# Side-chain recognition between a minibinder and a Gemella N-acetyltransferase

The target was an N-acetyltransferase from Gemella.

Target sequence: MEFRLNSTGEKLYFGDNENIANIYLLFPKKSDKVQVITKIYVDEQYRGQGIAGKLMATVVEYANKNNIKLEATCPYAISWFEKNNKDK

Starting minibinder sequence: MSKEELKKRIKELDNKILSIIDEYESKMSPYDREALSVFKSFFDIGPDDLHDAKFLLRYYERHYKESGKEIFKEIVELLKERVKAYEELEKLEQ

This is the structural model for those sequences.
Amino acid sequence: MEFRLNSTGEKLYFGDNENIANIYLLFPKKSDKVQVITKIYVDEQYRGQGIAGKLMATVVEYANKNNIKLEATCPYAISWFEKNNKDK
Amino acid sequence: MSKEELKKRIKELDNKILSIIDEYESKMSPYDREALSVFKSFFDIGPDDLHDAKFLLRYYERHYKESGKEIFKEIVELLKERVKAYEELEKLEQ
């Protein structure tokens, strides 16, 4: 499964058309170097496949490559970031 | 319980929570509907773990406290059982 980035750099999605995507992650720009993960959507037909985690890994890789600091208001993303710092 | 019995219990609890969400989602305000969707977004991440289970419990405990709606208390009680199942599962996997 390969995700695409929309033209503004604020949405990852699956498929050919971002407007009808059944799988997507929104991370709007807060400032020049900061973006905020606000929503992750996975349609019920795709549940149980770890897709939300794959979206997170993809957005983190993109952010690292582009020197973007990621923040999150989406509960899933907040939990995901907590887990990746859990060995404190 | 065995590891397999605990995994089956978690699946049963998941199905109960999803059934509640599916039944009530259309009947609720946008605020409460968004809260109901949180469990669904975690449901697809498999595998989840004790951290996620505790996070979900904290999330719905807060939402119940703020909203006062009994549907969220019902979800909280199921999530408490779910956390217990994950705690037992971790003991078996040490």

All structures and outcomes described here were computational predictions, and none was confirmed by experiment.

## 1. Position 55

The mutant p.Phe55Leu was predicted to bind more weakly than the starting design, which served as the first reference. Phe55, in binder helix 3, had rested against Pro75, Ile78, Ser79 and Glu82 on a helical stretch of the target. The mutant could not be placed reliably, but leucine probably covered this patch less well than a broad, flat ring.

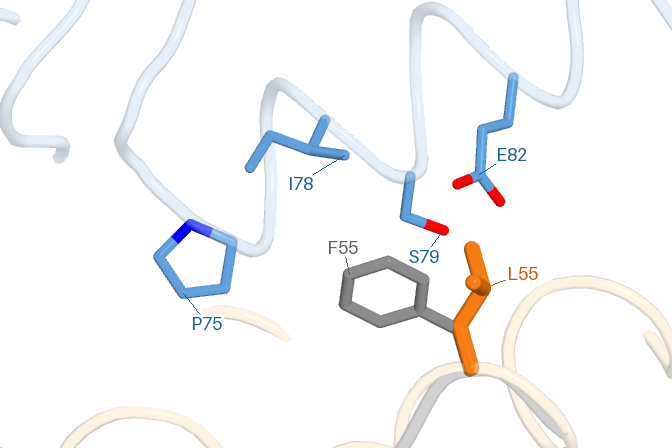
Mutation p.Phe55Leu overlaid on the reference pose by target Pro75, Ile78, Ser79 and Glu82, with the old side chain gray, the new orange and target residues blue. The close-ups each come from a single predicted structure, whose polar contacts are dashed; the discussion ignores those that don't recur across predictions.

## 2. Positions 42, 45, 49 and 55

The mutant p.Phe42Gly/p.Ile45Arg/p.Asp49Glu/p.Phe55Val was expected to be a weaker binder. In binder helix 2, Phe42 had covered target Pro75, Tyr76 and Ser79, and Ile45 had met Tyr76, while loop residue Asp49 grazed target Lys83. No dependable arrangement emerged. Losing both aromatic rings was a plausible cause, although the mutations could not be separated.

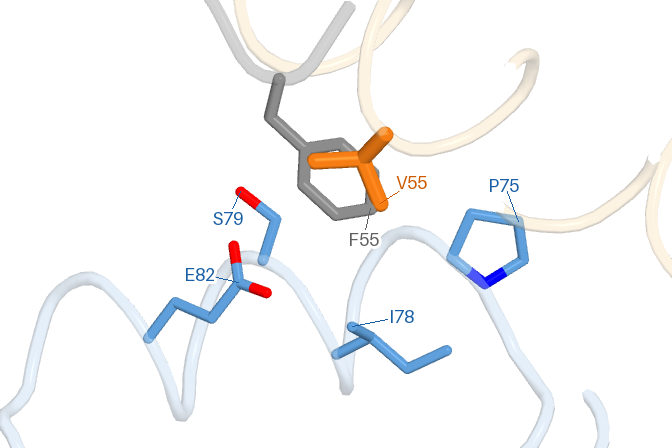
Mutation p.Phe55Val beside target Pro75, Ile78, Ser79 and Glu82.

## 3. Positions 40, 55, 58 and 59

For p.Lys40Thr/p.Phe55Trp/p.Arg58Phe/p.Tyr59Phe, weaker binding was predicted. Binder Lys40 had lain near the like-charged target Arg47, binder Arg58 had formed a salt bridge with target Glu82, and binder Tyr59 had touched target Pro75. The new contacts were uncertain. Any relief of repulsion may have been outweighed by the lost bridge or the bulk of tryptophan.

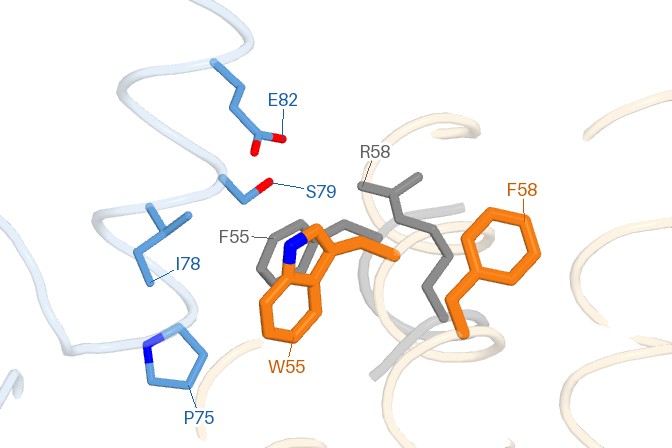
Mutations p.Phe55Trp/p.Arg58Phe beside target Pro75, Ile78, Ser79 and Glu82.

## 4. Position 52

With p.Asp52Gly, the design was predicted to bind more weakly. Asp52, in binder helix 3, had made a hydrogen bond to target Ser79 and a salt bridge to Lys83. The mutant's placement was unresolved, but glycine can supply neither interaction, and its flexibility may also have loosened the helix.

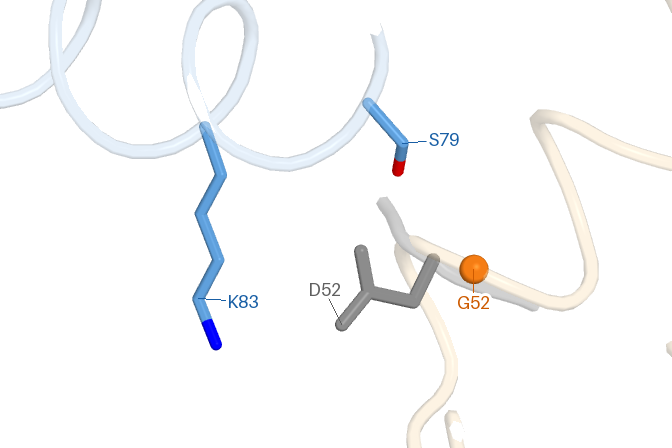
Mutation p.Asp52Gly beside target Ser79 and Lys83.

## 5. Positions 43, 45, 51 and 55

The combination p.Phe43Pro/p.Ile45Gln/p.His51Tyr/p.Phe55Lys was expected to give a weaker binder. Binder Phe43 had leaned on target Arg47, and binder His51 had lain against target Glu82 and Lys83, hydrogen bonding to the glutamate. Without a trustworthy complex, the suspects included proline within helix 2 and polar replacements for the binder's hydrophobic Ile45 and Phe55.

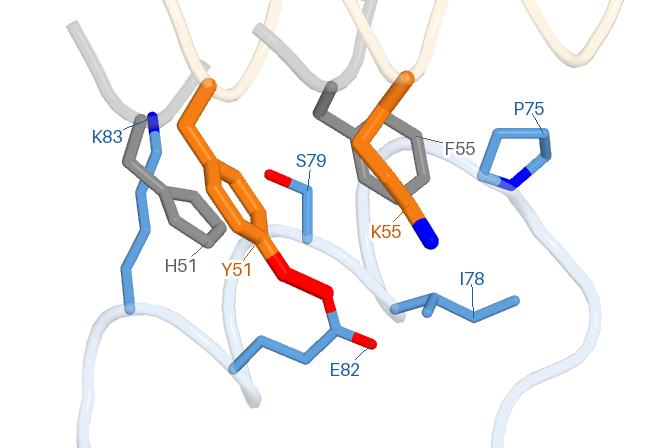
Mutations p.His51Tyr/p.Phe55Lys beside target Pro75, Ile78, Ser79, Glu82 and Lys83.

## 6. Positions 44, 45, 55 and 58

The mutant p.Asp44Arg/p.Ile45Val/p.Phe55Tyr/p.Arg58Lys was predicted to bind more weakly. Binder Asp44 had contacted target Val42 and Arg47 and shared a main-chain hydrogen bond with Gly50. An arginine there might have repelled target Arg47. The new geometry was unclear, however, and the three conservative mutations could also have contributed.

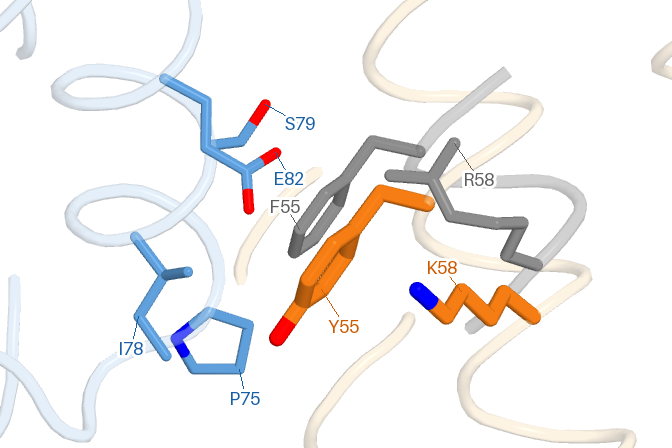
Mutations p.Phe55Tyr/p.Arg58Lys beside target Pro75, Ile78, Ser79 and Glu82.

## 7. Positions 18 and 42

The pair p.Leu18Ile/p.Phe42Val weakened predicted binding. Leu18, in binder helix 1, had made no lasting target contact, so suspicion fell on position 42, although the mutant yielded no reliable complex. Valine is shorter than phenylalanine and less suited to helices, and probably could not span target Pro75, Tyr76 and Ser79.

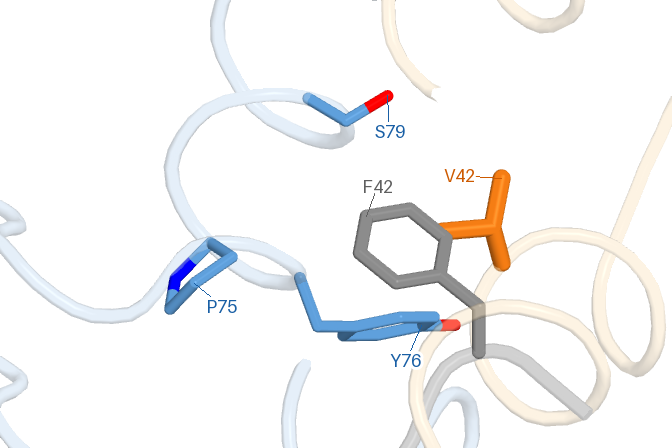
Mutation p.Phe42Val beside target Pro75, Tyr76 and Ser79.

## 8. Positions 43, 44, 46 and 55

The mutant p.Phe43His/p.Asp44Leu/p.Gly46Leu/p.Phe55Arg was expected to be a much weaker binder. Binder Phe43 and Asp44 had both met target Arg47, and loop residue Gly46 had brushed target Gly50. No convincing placement was found. Leucine may have crowded the loop, compounding the exchange of the Phe55 ring for a charged side chain.

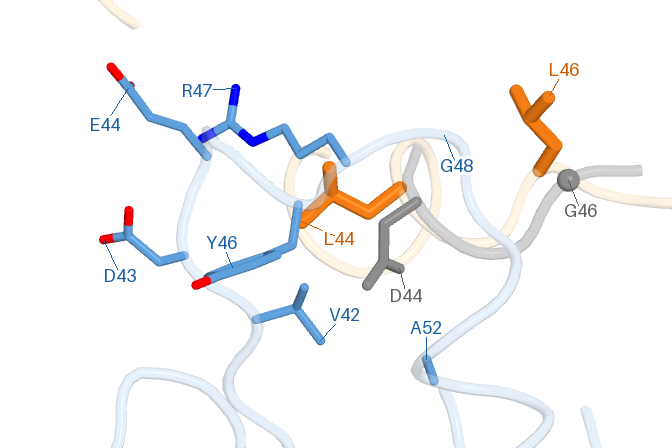
Mutations p.Asp44Leu/p.Gly46Leu overlaid on the reference pose, near target residues including Val42, Arg47, Gly48 and Ala52.

## 9. Positions 24 and 45

The mutant p.Tyr24Asn/p.Ile45Leu was predicted to bind much more tightly and became the reference. Binder Ile45 had reached only target Tyr76. As the binder shifted on the target, Leu45 settled against Ile40, Val42 and Ala52 as well. Leucine branches farther from the backbone than isoleucine, which probably suited this hydrophobic pocket. Binder position 24, in helix 1, made no persistent contact before or after, so Leu45 was the likelier cause, though it was not tested alone.

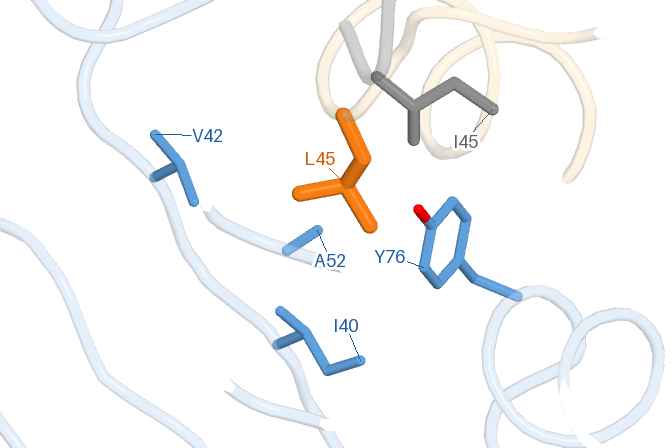
Mutation p.Ile45Leu among target Ile40, Val42, Ala52 and Tyr76, with the old binder overlaid on the new pose.

## 10. Position 49

For p.Asp49Gln, much weaker binding was predicted. In the new reference, binder loop residue Asp49 lay against target Lys83 and formed a salt bridge with it. The mutant's contacts could not be established, but glutamine is longer and uncharged, suggesting that the ion pair helped to secure the loop.

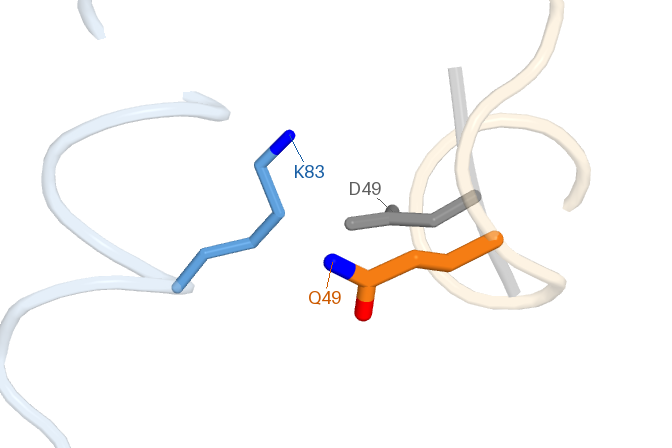
Mutation p.Asp49Gln beside target Lys83.

## 11. Position 47

The mutant p.Pro47Ala was expected to be a stronger binder and was carried forward as the reference. In the binder loop, Pro47 had skimmed target Gly50, whereas Ala47 lightly touched target Tyr76. Such faint contacts did not explain the gain. Removing proline's backbone constraint may have let the loop settle more comfortably.

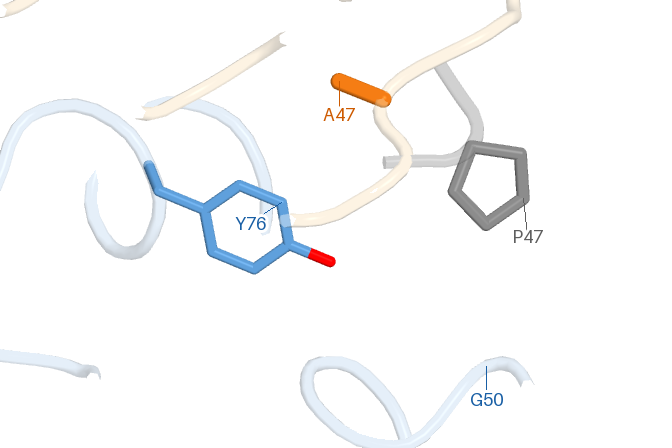
Mutation p.Pro47Ala beside target Gly50 and Tyr76.

## 12. Positions 47, 51, 55 and 58

With p.Ala47Val/p.His51Asn/p.Phe55Arg/p.Arg58His, the design was predicted to bind far more weakly. Binder His51 had hydrogen bonded to target Glu82 and the backbone of Ser79, while binder Phe55 and Arg58 also engaged Glu82. The mutant had no dependable orientation, plausibly because so much of the helix 3 contact face changed at once.

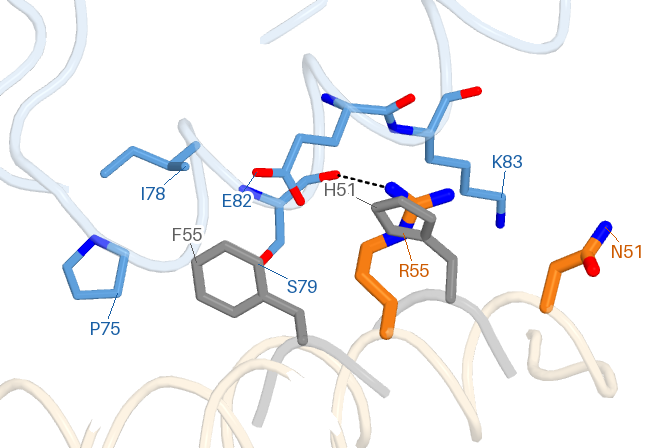
Mutations p.His51Asn/p.Phe55Arg beside target Pro75, Ile78, Ser79, Glu82 and Lys83.

## 13. Positions 44, 45, 49 and 55

The mutant p.Asp44Arg/p.Leu45Glu/p.Asp49Glu/p.Phe55Leu was expected to be a far weaker binder. Binder Asp44 and Asp49 had formed salt bridges with target Arg47 and Lys83, respectively. The new contacts remained unknown. Likely costs included offering a carboxylate to the hydrophobic pocket and repeating p.Phe55Leu, which had been unfavorable alone.

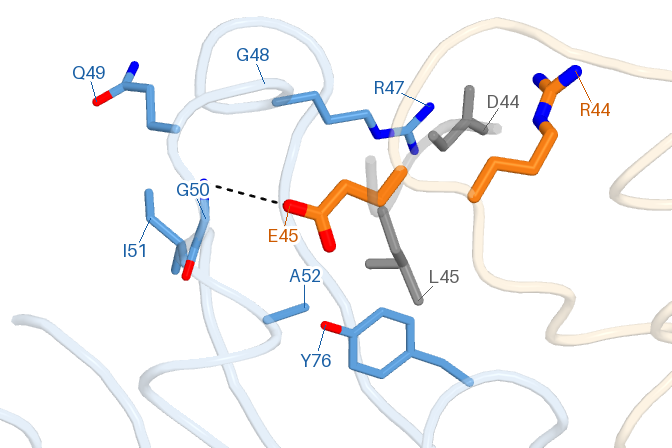
Mutations p.Asp44Arg/p.Leu45Glu near target residues including Arg47, Gly50, Ala52 and Tyr76.

## 14. Positions 41 and 44

The pair p.Ser41Glu/p.Asp44Ala left predicted binding essentially unchanged and was not retained. Binder Ser41 had made no consistent contact, and Glu41 only grazed target Pro75. Binder position 44 exchanged its salt bridge with target Arg47 for a backbone hydrogen bond to that residue. The bridge therefore appeared dispensable, although the new contacts may have compensated.

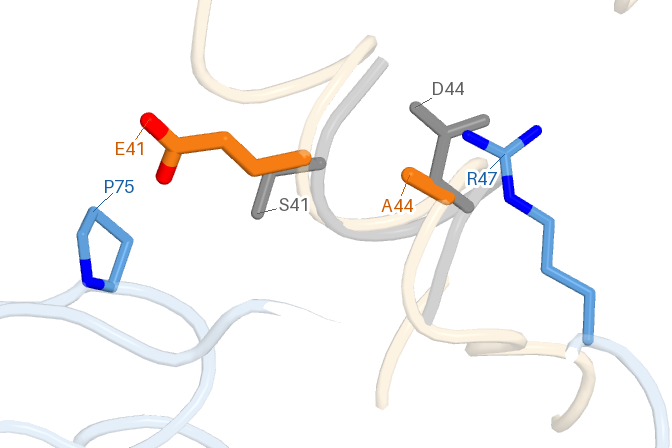
Mutations p.Ser41Glu/p.Asp44Ala beside target Arg47 and Pro75.

## 15. Position 45

The mutant p.Leu45Asp was predicted to bind much more weakly. The binder moved, and Asp45 lost leucine's packing against target Ile40, Val42 and Ala52 while still meeting Tyr76. It hydrogen bonded to target Tyr76, to the Ala52 backbone and, through its own backbone, to that of Gly48. Elsewhere, binder Phe43 replaced Asp44 against target Arg47, and binder His51 gained a hydrogen bond to target Ser79. The added polar contacts apparently could not repay the lost hydrophobic burial and the cost of stripping water from a carboxylate.

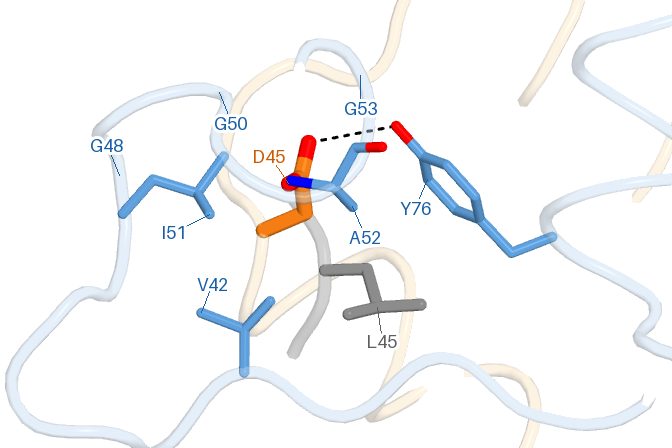
Mutation p.Leu45Asp near target residues including Val42, Gly48, Ala52 and Tyr76.

## 16. Positions 55 and 58

From p.Phe55Met/p.Arg58Ser, a much weaker binder was expected. No reliable complex was obtained, but serine could not reproduce the salt bridge from binder Arg58 to target Glu82. Flexible methionine was probably also an imperfect substitute for the ring over target Pro75 and Ile78.

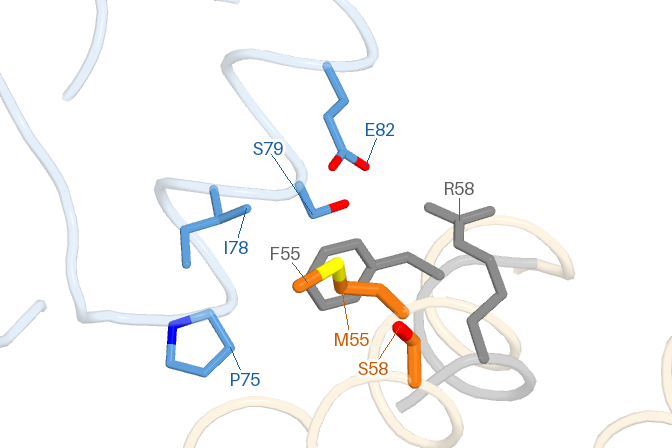
Mutations p.Phe55Met/p.Arg58Ser beside target Pro75, Ile78, Ser79 and Glu82.

## 17. Positions 38, 42, 45 and 51

The mutant p.Val38Pro/p.Phe42Leu/p.Leu45Ile/p.His51Ala was predicted to bind far more weakly. Binder Val38 and Phe42 had both rested on target Pro75, and their replacements could not be located with confidence. Proline in helix 2, a lost ring, the return of isoleucine at position 45 and removal of the His51 hydrogen bonds could each have contributed.

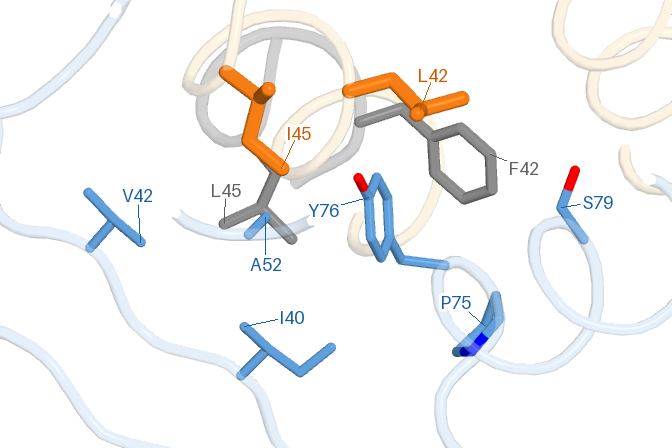
Mutations p.Phe42Leu/p.Leu45Ile overlaid on the reference pose by target Ile40, Val42, Ala52, Pro75, Tyr76 and Ser79.

## 18. Positions 11, 43, 44 and 52

The mutant p.Lys11Glu/p.Phe43Leu/p.Asp44Ala/p.Asp52Ser was predicted to bind more tightly and became the reference. Binder positions 11 and 43 had no stable target contact before or after. Binder Ala44 and Ser52 only brushed target Arg47 and Ser79, respectively, giving up both aspartates' salt bridges and the Asp52 hydrogen bond. Binder His51 also lost its packing against target Ser79 and its hydrogen bond to Glu82. The contacts thus did not account for the gain, and no single mutation could be credited.

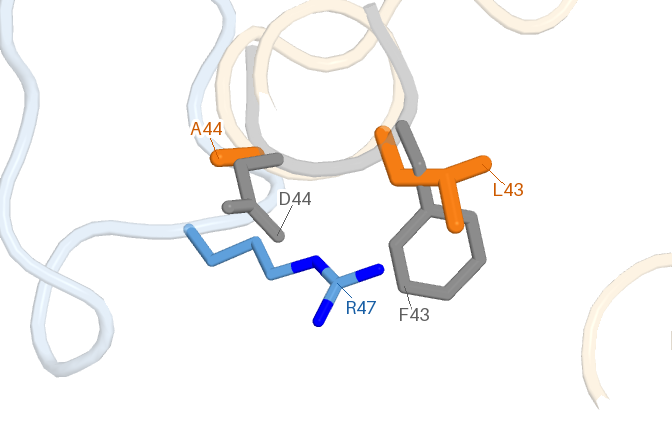
Mutations p.Phe43Leu/p.Asp44Ala beside target Arg47.

## 19. Position 55

The mutant p.Phe55Gln was expected to be a much weaker binder. Binder Phe55 had still covered target Pro75, Ile78, Ser79 and Glu82. The mutant's placement was uncertain, but a flexible polar amide was presumably a poor match for a surface that had accommodated a nonpolar ring.

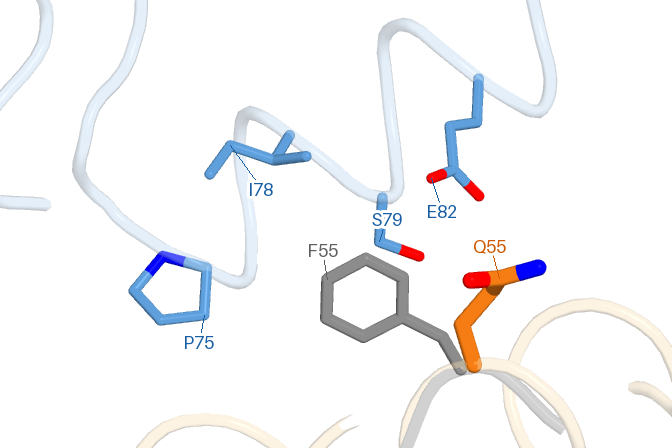
Mutation p.Phe55Gln overlaid on the reference pose by target Pro75, Ile78, Ser79 and Glu82.

## The resulting design and the target's preferences

The best design was mutant 18, which was predicted to bind much more tightly than the start. It carried p.Lys11Glu/p.Tyr24Asn/p.Phe43Leu/p.Asp44Ala/p.Ile45Leu/p.Pro47Ala/p.Asp52Ser.

Final sequence: MSKEELKKRIEELDNKILSIIDENESKMSPYDREALSVFKSFLALGADDLHSAKFLLRYYERHYKESGKEIFKEIVELLKERVKAYEELEKLEQ

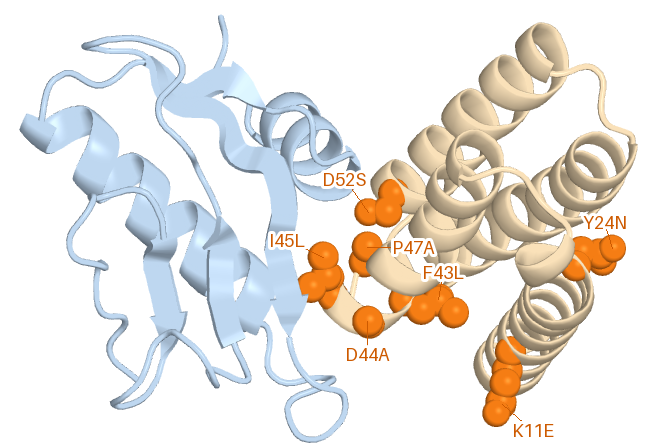
The final complex, with the target pale blue, the binder pale orange and side chains differing from the start as orange spheres.

The predictions favored a hydrophobic interface of particular shape. Leucine at binder position 45 fitted among target Ile40, Val42, Ala52 and Tyr76. Phenylalanines at binder positions 42 and 55 covered the helical surface around target Pro75 and Ser79, supported by binder Val38. In the binder loop, alanine was preferred to proline at position 47 and finally lay against target Tyr76.

Around this core, the favored design paired binder Asp49 with target Lys83 and binder Arg58 with target Glu82, while binder His51 hydrogen bonded to the backbone of target Ser79. Of these, only Asp49 was tested alone. The acids at binder positions 44 and 52 could give way to alanine and serine, at least in combination with other mutations.

The predictions argued against a charge at binder position 45, a neutral amide at 49, glycine at 52 and every tested replacement of Phe42 or Phe55, although most of those replacements came with other mutations. Overall, they favored preserving close nonpolar fit over adding hydrogen bonds at its expense.